A phenylalanine on a β-strand lay at the heart of the modelled binding site on the bacterial DNA-binding protein HU-beta, amid nonpolar side chains from neighboring strands and helices. An 87-residue minibinder directed at this surface was altered in steps, each applied to the best design so far, the parent sequence. All structures and outcomes described here were computed, and none was measured in an experiment.

Target sequence: MNKAELINAIAAESGLSKADSKKALEAFVSSVTNALKGGDKVSLVGFGTFAVSERAERTGINPSTKQAITIPAKKVAKFKAGAELSEAVE

Starting binder: SLEEELRRKFNKIKEYIKKGKAKKALDVFSKLVEDLPLDHVIIMALFLFILLKMKKRGASEKRFNKMLSAFEADFEEALEEVEKAMQ

Backbone model:
Amino acid sequence: MNKAELINAIAAESGLSKADSKKALEAFVSSVTNALKGGDKVSLVGFGTFAVSERAERTGINPSTKQAITIPAKKVAKFKAGAELSEAVE
Amino acid sequence: SLEEELRRKFNKIKEYIKKGKAKKALDVFSKLVEDLPLDHVIIMALFLFILLKMKKRGASEKRFNKMLSAFEADFEEALEEVEKAMQ
């Protein structure tokens, strides 16, 4: 997807050119993605926190067969808005 | 189906943005992201933040709708990736 509208918004807010704003956005997405894939959290003051969490493996019961089954661990993306973001956009 | 659930959550987010209900939009978004590709989560969070600020500031309807359409397009790309990964 073309991110032109995000780039335009960044340029307007920062005073950077559209070309520089595009580079900044691309670097931001790449850096956050890589940090999260590496197991880090990314916390941005005034915005929120990106994280990857793991839903733990657990034992469940198949209701049809009544047999125990293993429910595998799964990695999930998380985003939590900071208090400042919630207030700023309220 | 998963597709239907994701679309339902996304539609709720759009409705809450249009109504200026920022906290509710963010709450639904936090649930939606668990099923989306990580890079799309990052981009959609930026869209959501900007749309909510536009709504609070009273941005022109034209600029808001253009940004909202871009948000929708990114969600459709994310949904396509989710569906592809299931097949």

In the starting model, binder helix 3 lay across that phenylalanine, target F47. Helix 2 met the region around target F79, and helix 4 met the target's N-terminus.

The first step combined A22V and M67K, at binder residues that had touched target V89 and E5, respectively. The pair was disfavored by the calculation and dropped. No reliable bound arrangement emerged, so the loss could not be assigned to either substitution.

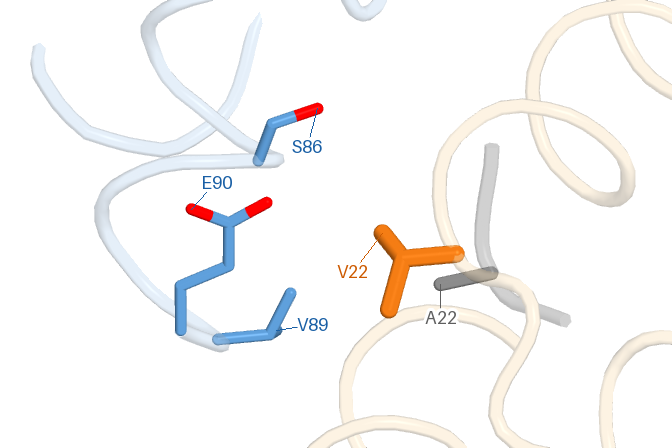
Binder A22V near target S86, V89 and E90, with the old side chain gray, the new one orange and target residues blue. Dashes in these pictures mark polar contacts in a single prediction; some don't hold up in repeat predictions, and the text doesn't count them.

E77K reversed the charge of a helix 4 glutamate that had rested against target M1 and hydrogen-bonded to its backbone. Predicted affinity was lower. The variant's position was uncertain, but lysine cannot accept a hydrogen bond and may have been repelled by the target's amino terminus.

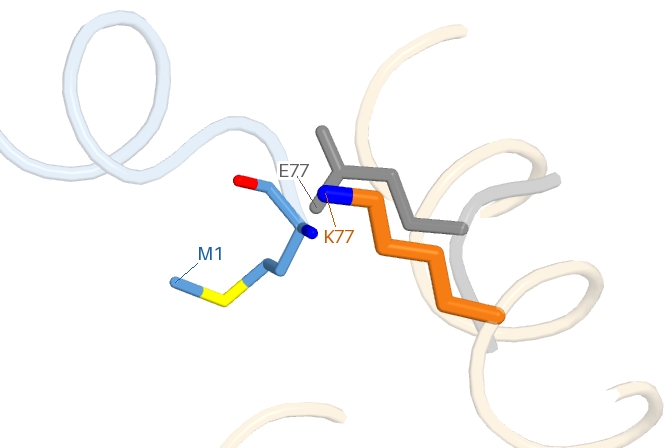
Binder E77K beside target M1.

D35M replaced a helix 2 aspartate that had no persistent contact with the target. The variant was inferior by the score and could not be placed with confidence. The contacts did not explain this result.

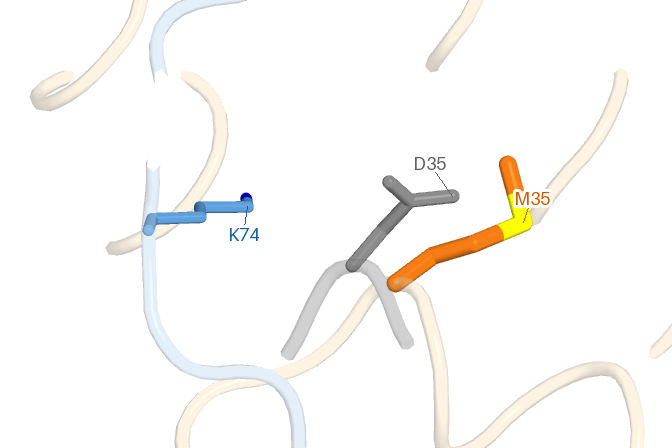
Binder D35M with target K74.

I42V shortened a helix 3 residue nestled among target F28, V29, V32, T33 and F50. It was predicted to be tolerated but offered no gain and was not kept. Valine lost T33 and retained the rest, which apparently sufficed. Elsewhere, binder L38 reached target A77, and binder I43 left target L6.

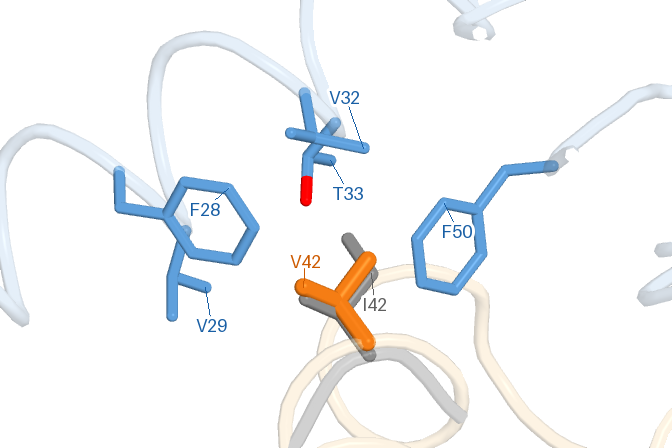
Binder I42V among target F28, V29, V32, T33 and F50.

D74E lengthened an acidic side chain in helix 4 that had only grazed target M1. The substitution was predicted to diminish binding. No dependable complex was obtained, and the cost of so conservative a change remained unexplained.

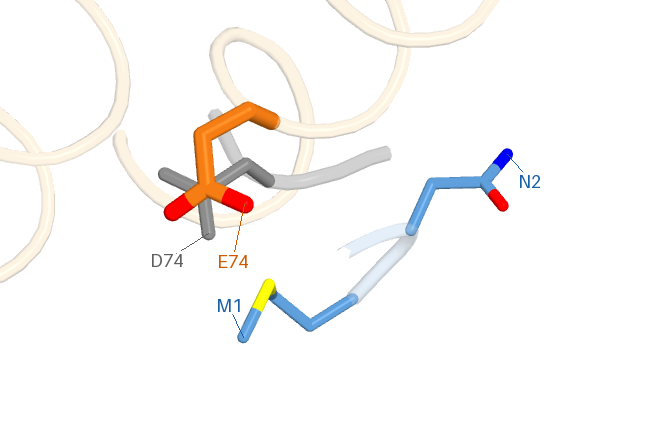
Binder D74E near target M1 and N2.

L46I and K53F were introduced together in helix 3, where the leucine had contacted target L6, F28 and F47 and the lysine had brushed target V89. The calculation disfavored the pair, leaving the starting design as the parent sequence. The binding geometry was unresolved. A β-branched isoleucine may have fitted the central hydrophobic surface poorly, although K53F could also have been responsible.

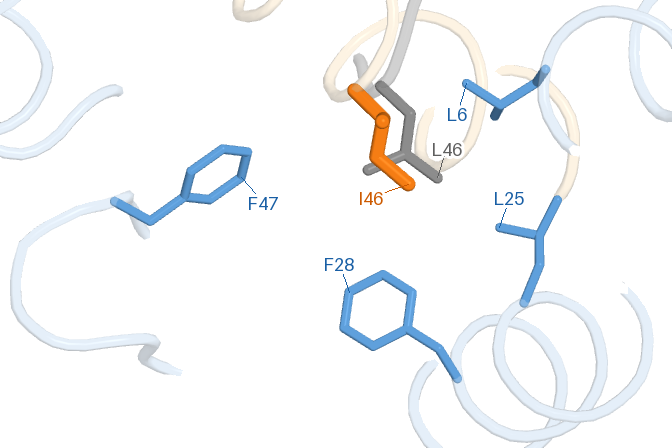
Binder L46I with target L6, L25, F28 and F47.

F49Y added a hydroxyl to a helix 3 ring that lay against target F47, L85 and V89. Predicted affinity was higher, and the variant became the parent sequence. Tyrosine touched the same residues, so the contacts alone did not account for the gain. Its polar tip may have suited a partly exposed position while the ring preserved the packing.

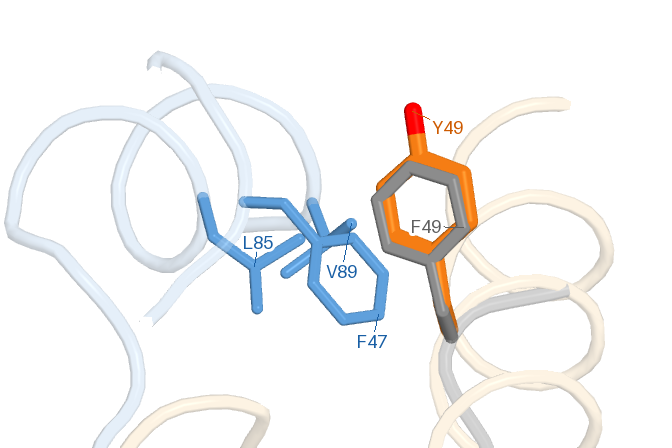
Binder F49Y against target F47, L85 and V89.

F29R and E34R placed arginines in helix 2. Binder F29 had leaned on target F79, and binder E34 had formed a salt bridge with target K78. The combination was predicted to be severely damaging, and no credible bound structure remained. Loss of aromatic packing and repulsion from the target lysine were both plausible causes, but the step did not separate them.

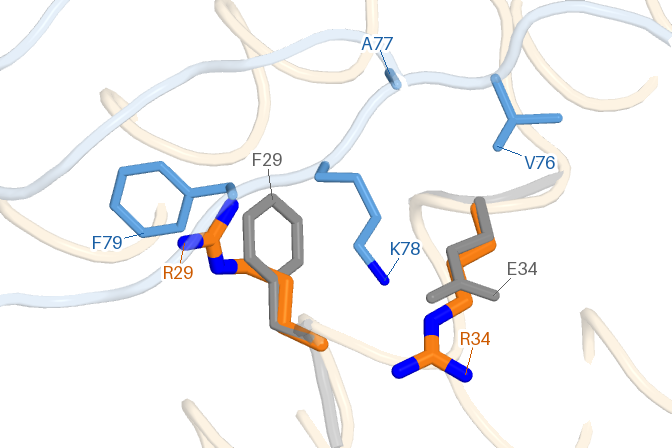
Binder F29R and E34R, superimposed on the parent's pose, with target V76, A77, K78 and F79.

L38M and I43M altered helix 3, where the leucine had touched target T33 and L36 and the isoleucine target M1, K3, L6 and V29. This variant was inferior by the score. Binder M38 met target L36, V52 and A77, while binder M43 exchanged target M1 for L25. Packing was lost between binder E34 and target K78 and between binder V41 and target F50, suggesting that the flexible methionines gained their reach at the expense of other contacts.

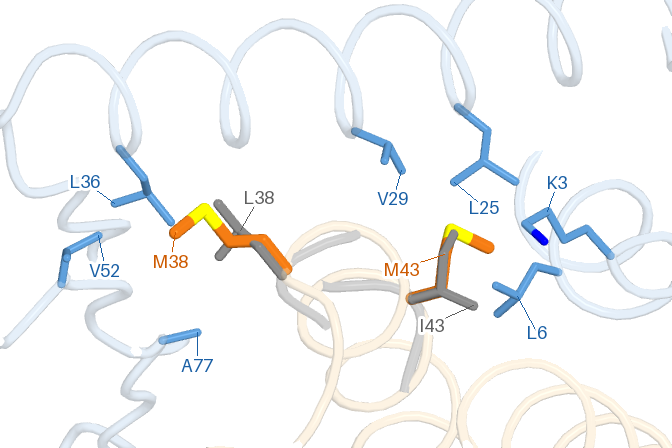
Binder L38M and I43M with target K3, L6, L25, V29, L36, V52 and A77.

L38Y changed the same leucine, next to target T33 and L36, on its own. It was predicted to boost binding greatly and was carried forward. Tyrosine gave up target T33, kept L36 and added K37, V52 and A77, spanning a helix end and the adjacent strands. Methionine had also reached V52 and A77, so the advantage probably came from the broad, rigid ring or its contact with K37.

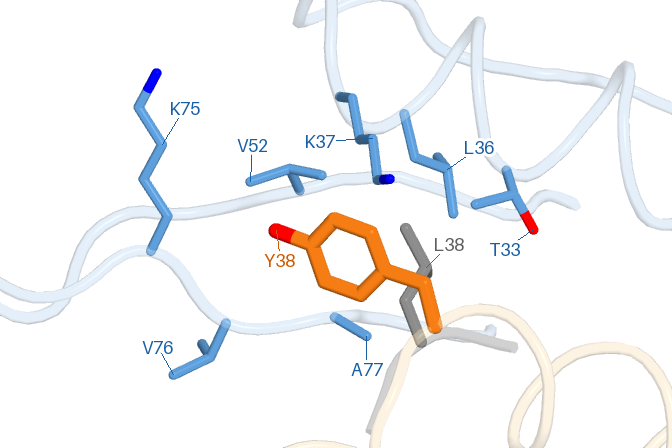
Binder L38Y with target T33, L36, K37, V52, K75, V76 and A77.

The next step paired S30I, at a helix 2 serine in marginal contact with target F79, with Y38Q, at the tyrosine spanning target L36, K37, V52 and A77. Predicted affinity was far lower, and the binder had no well-defined placement. A smaller, polar amide would be expected to cover this patch poorly, though a contribution from S30I could not be excluded.

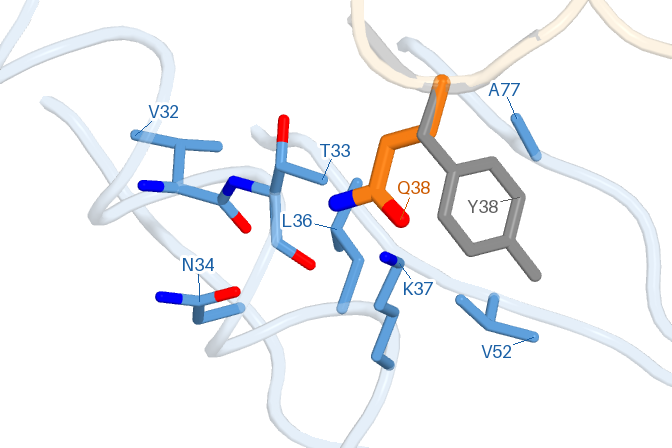
Binder Y38Q, overlaid on the parent's pose, with target V32, T33, N34, L36, K37, V52 and A77.

K23R exchanged one basic residue for another where helix 2 touched target E90. The calculation was essentially indifferent, and the parent sequence was retained. Arginine kept the contact and added a salt bridge to E90, perhaps too exposed to water to contribute much.

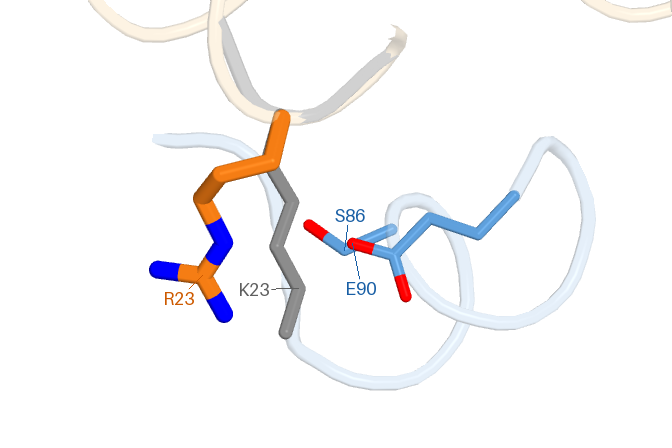
Binder K23R near target S86 and E90.

A45D replaced a helix 3 alanine that sat against target F47, F50 and F79. It was strongly disfavored by the calculation, which produced no trustworthy complex. The likely reason was that a larger, charged side chain would have to shed its water among aromatic rings that offered no compensating charge.

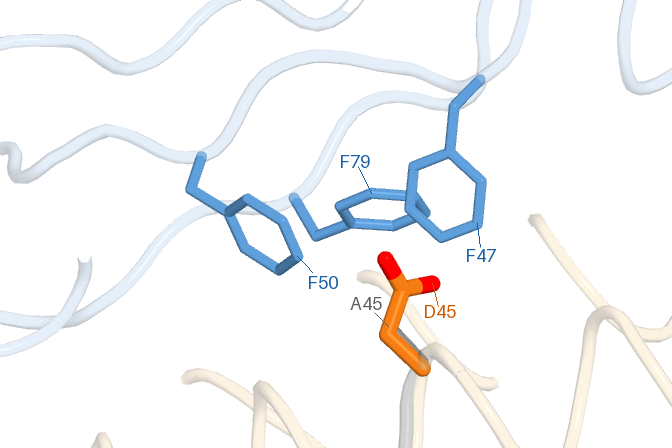
Binder A45D, superimposed on the parent's pose, with target F47, F50 and F79.

D39E and I50F enlarged helix 3 residues that had made only glancing contact, the aspartate with target V29 and T33 and the isoleucine with target L6 and A9. The pair was predicted to be advantageous and entered the parent sequence. Binder E39 now rested on target V29 and T33, and binder F50 covered target L6, A9 and I10. Elsewhere, binder R57 formed a salt bridge with target E13 and binder E77 touched target M1, whereas binder Y49 lost target V89 and binder K66 lost its salt bridge to target E5. The larger side chains probably filled gaps, but neither could be credited alone.

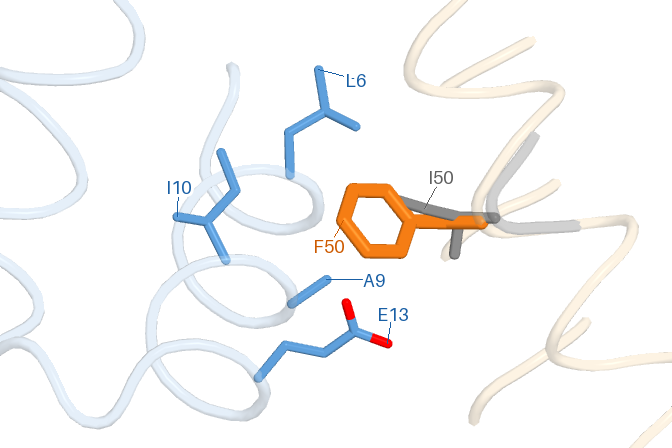
Binder I50F with target L6, A9, I10 and E13.

Y38N and I43A shrank the tyrosine lying on target L36, K37, V52 and A77 and the isoleucine then touching target M1 and V29. The variant was far inferior by the score, with no convincing bound orientation. Both substitutions removed nonpolar surface, and the result was consistent with a preference for a large ring at binder position 38 without isolating it.

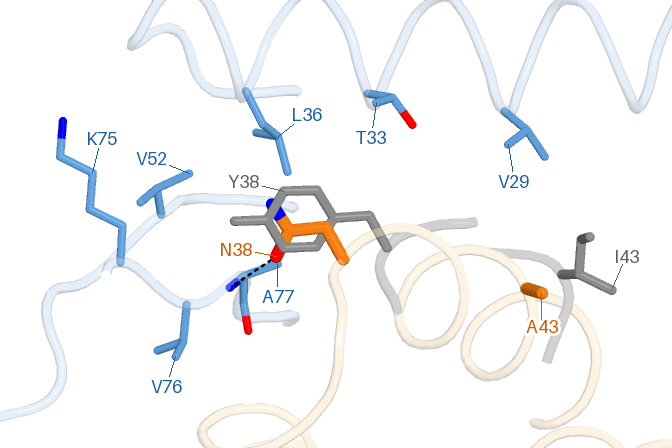
Binder Y38N and I43A with target V29, T33, L36, V52, K75, V76 and A77.

I42V was then applied to the current parent sequence, in which the isoleucine still contacted target F28, V29, V32, T33 and F50. Predicted affinity was about the same, and isoleucine was kept. Valine again lost only T33, and binder E77 parted from target M1. The extra carbon of isoleucine thus appeared dispensable in both backgrounds.

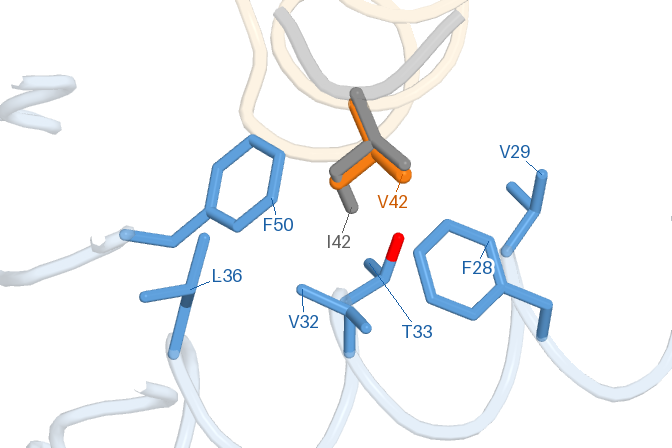
Binder I42V with target F28, V29, V32, T33, L36 and F50.

The best design overall carried L38Y, D39E, F49Y and I50F. Its interface was modelled with confidence, and its predicted affinity was far higher than that of the starting binder.

Final binder: SLEEELRRKFNKIKEYIKKGKAKKALDVFSKLVEDLPYEHVIIMALFLYFLLKMKKRGASEKRFNKMLSAFEADFEEALEEVEKAMQ

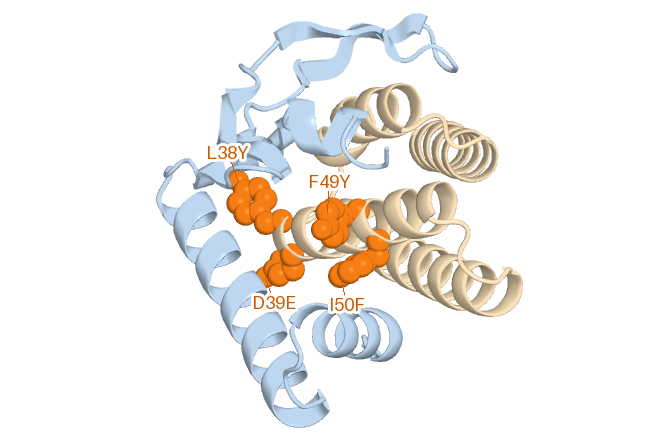
The final complex, with the target pale blue, the binder pale orange and side chains that differ from the start as orange spheres.

Taken together, the predictions favored a largely hydrophobic helix 3 with side chains sized to each part of the target. The clearest preference was for tyrosine at binder position 38, against target L36, K37, V52 and A77. The favored design also had a small, uncharged residue at 45 facing target F47, F50 and F79, leucine at 46 and tyrosine at 49, while position 42 accepted isoleucine or valine. Glutamate at 39 and phenylalanine at 50 were favored as a pair. Around this core, the calculations supported keeping binder F29 against target F79, binder E34 near target R55 and K78, and binder E77 by target M1.

The predictions argued against a negative charge at binder position 45, charge reversal at 77, and the combinations that put arginines at 29 and 34 or a polar amide at 38. An added peripheral salt bridge brought no computed benefit, and the results at binder D35 and D74 cautioned against assuming that residues with little target contact are free to change.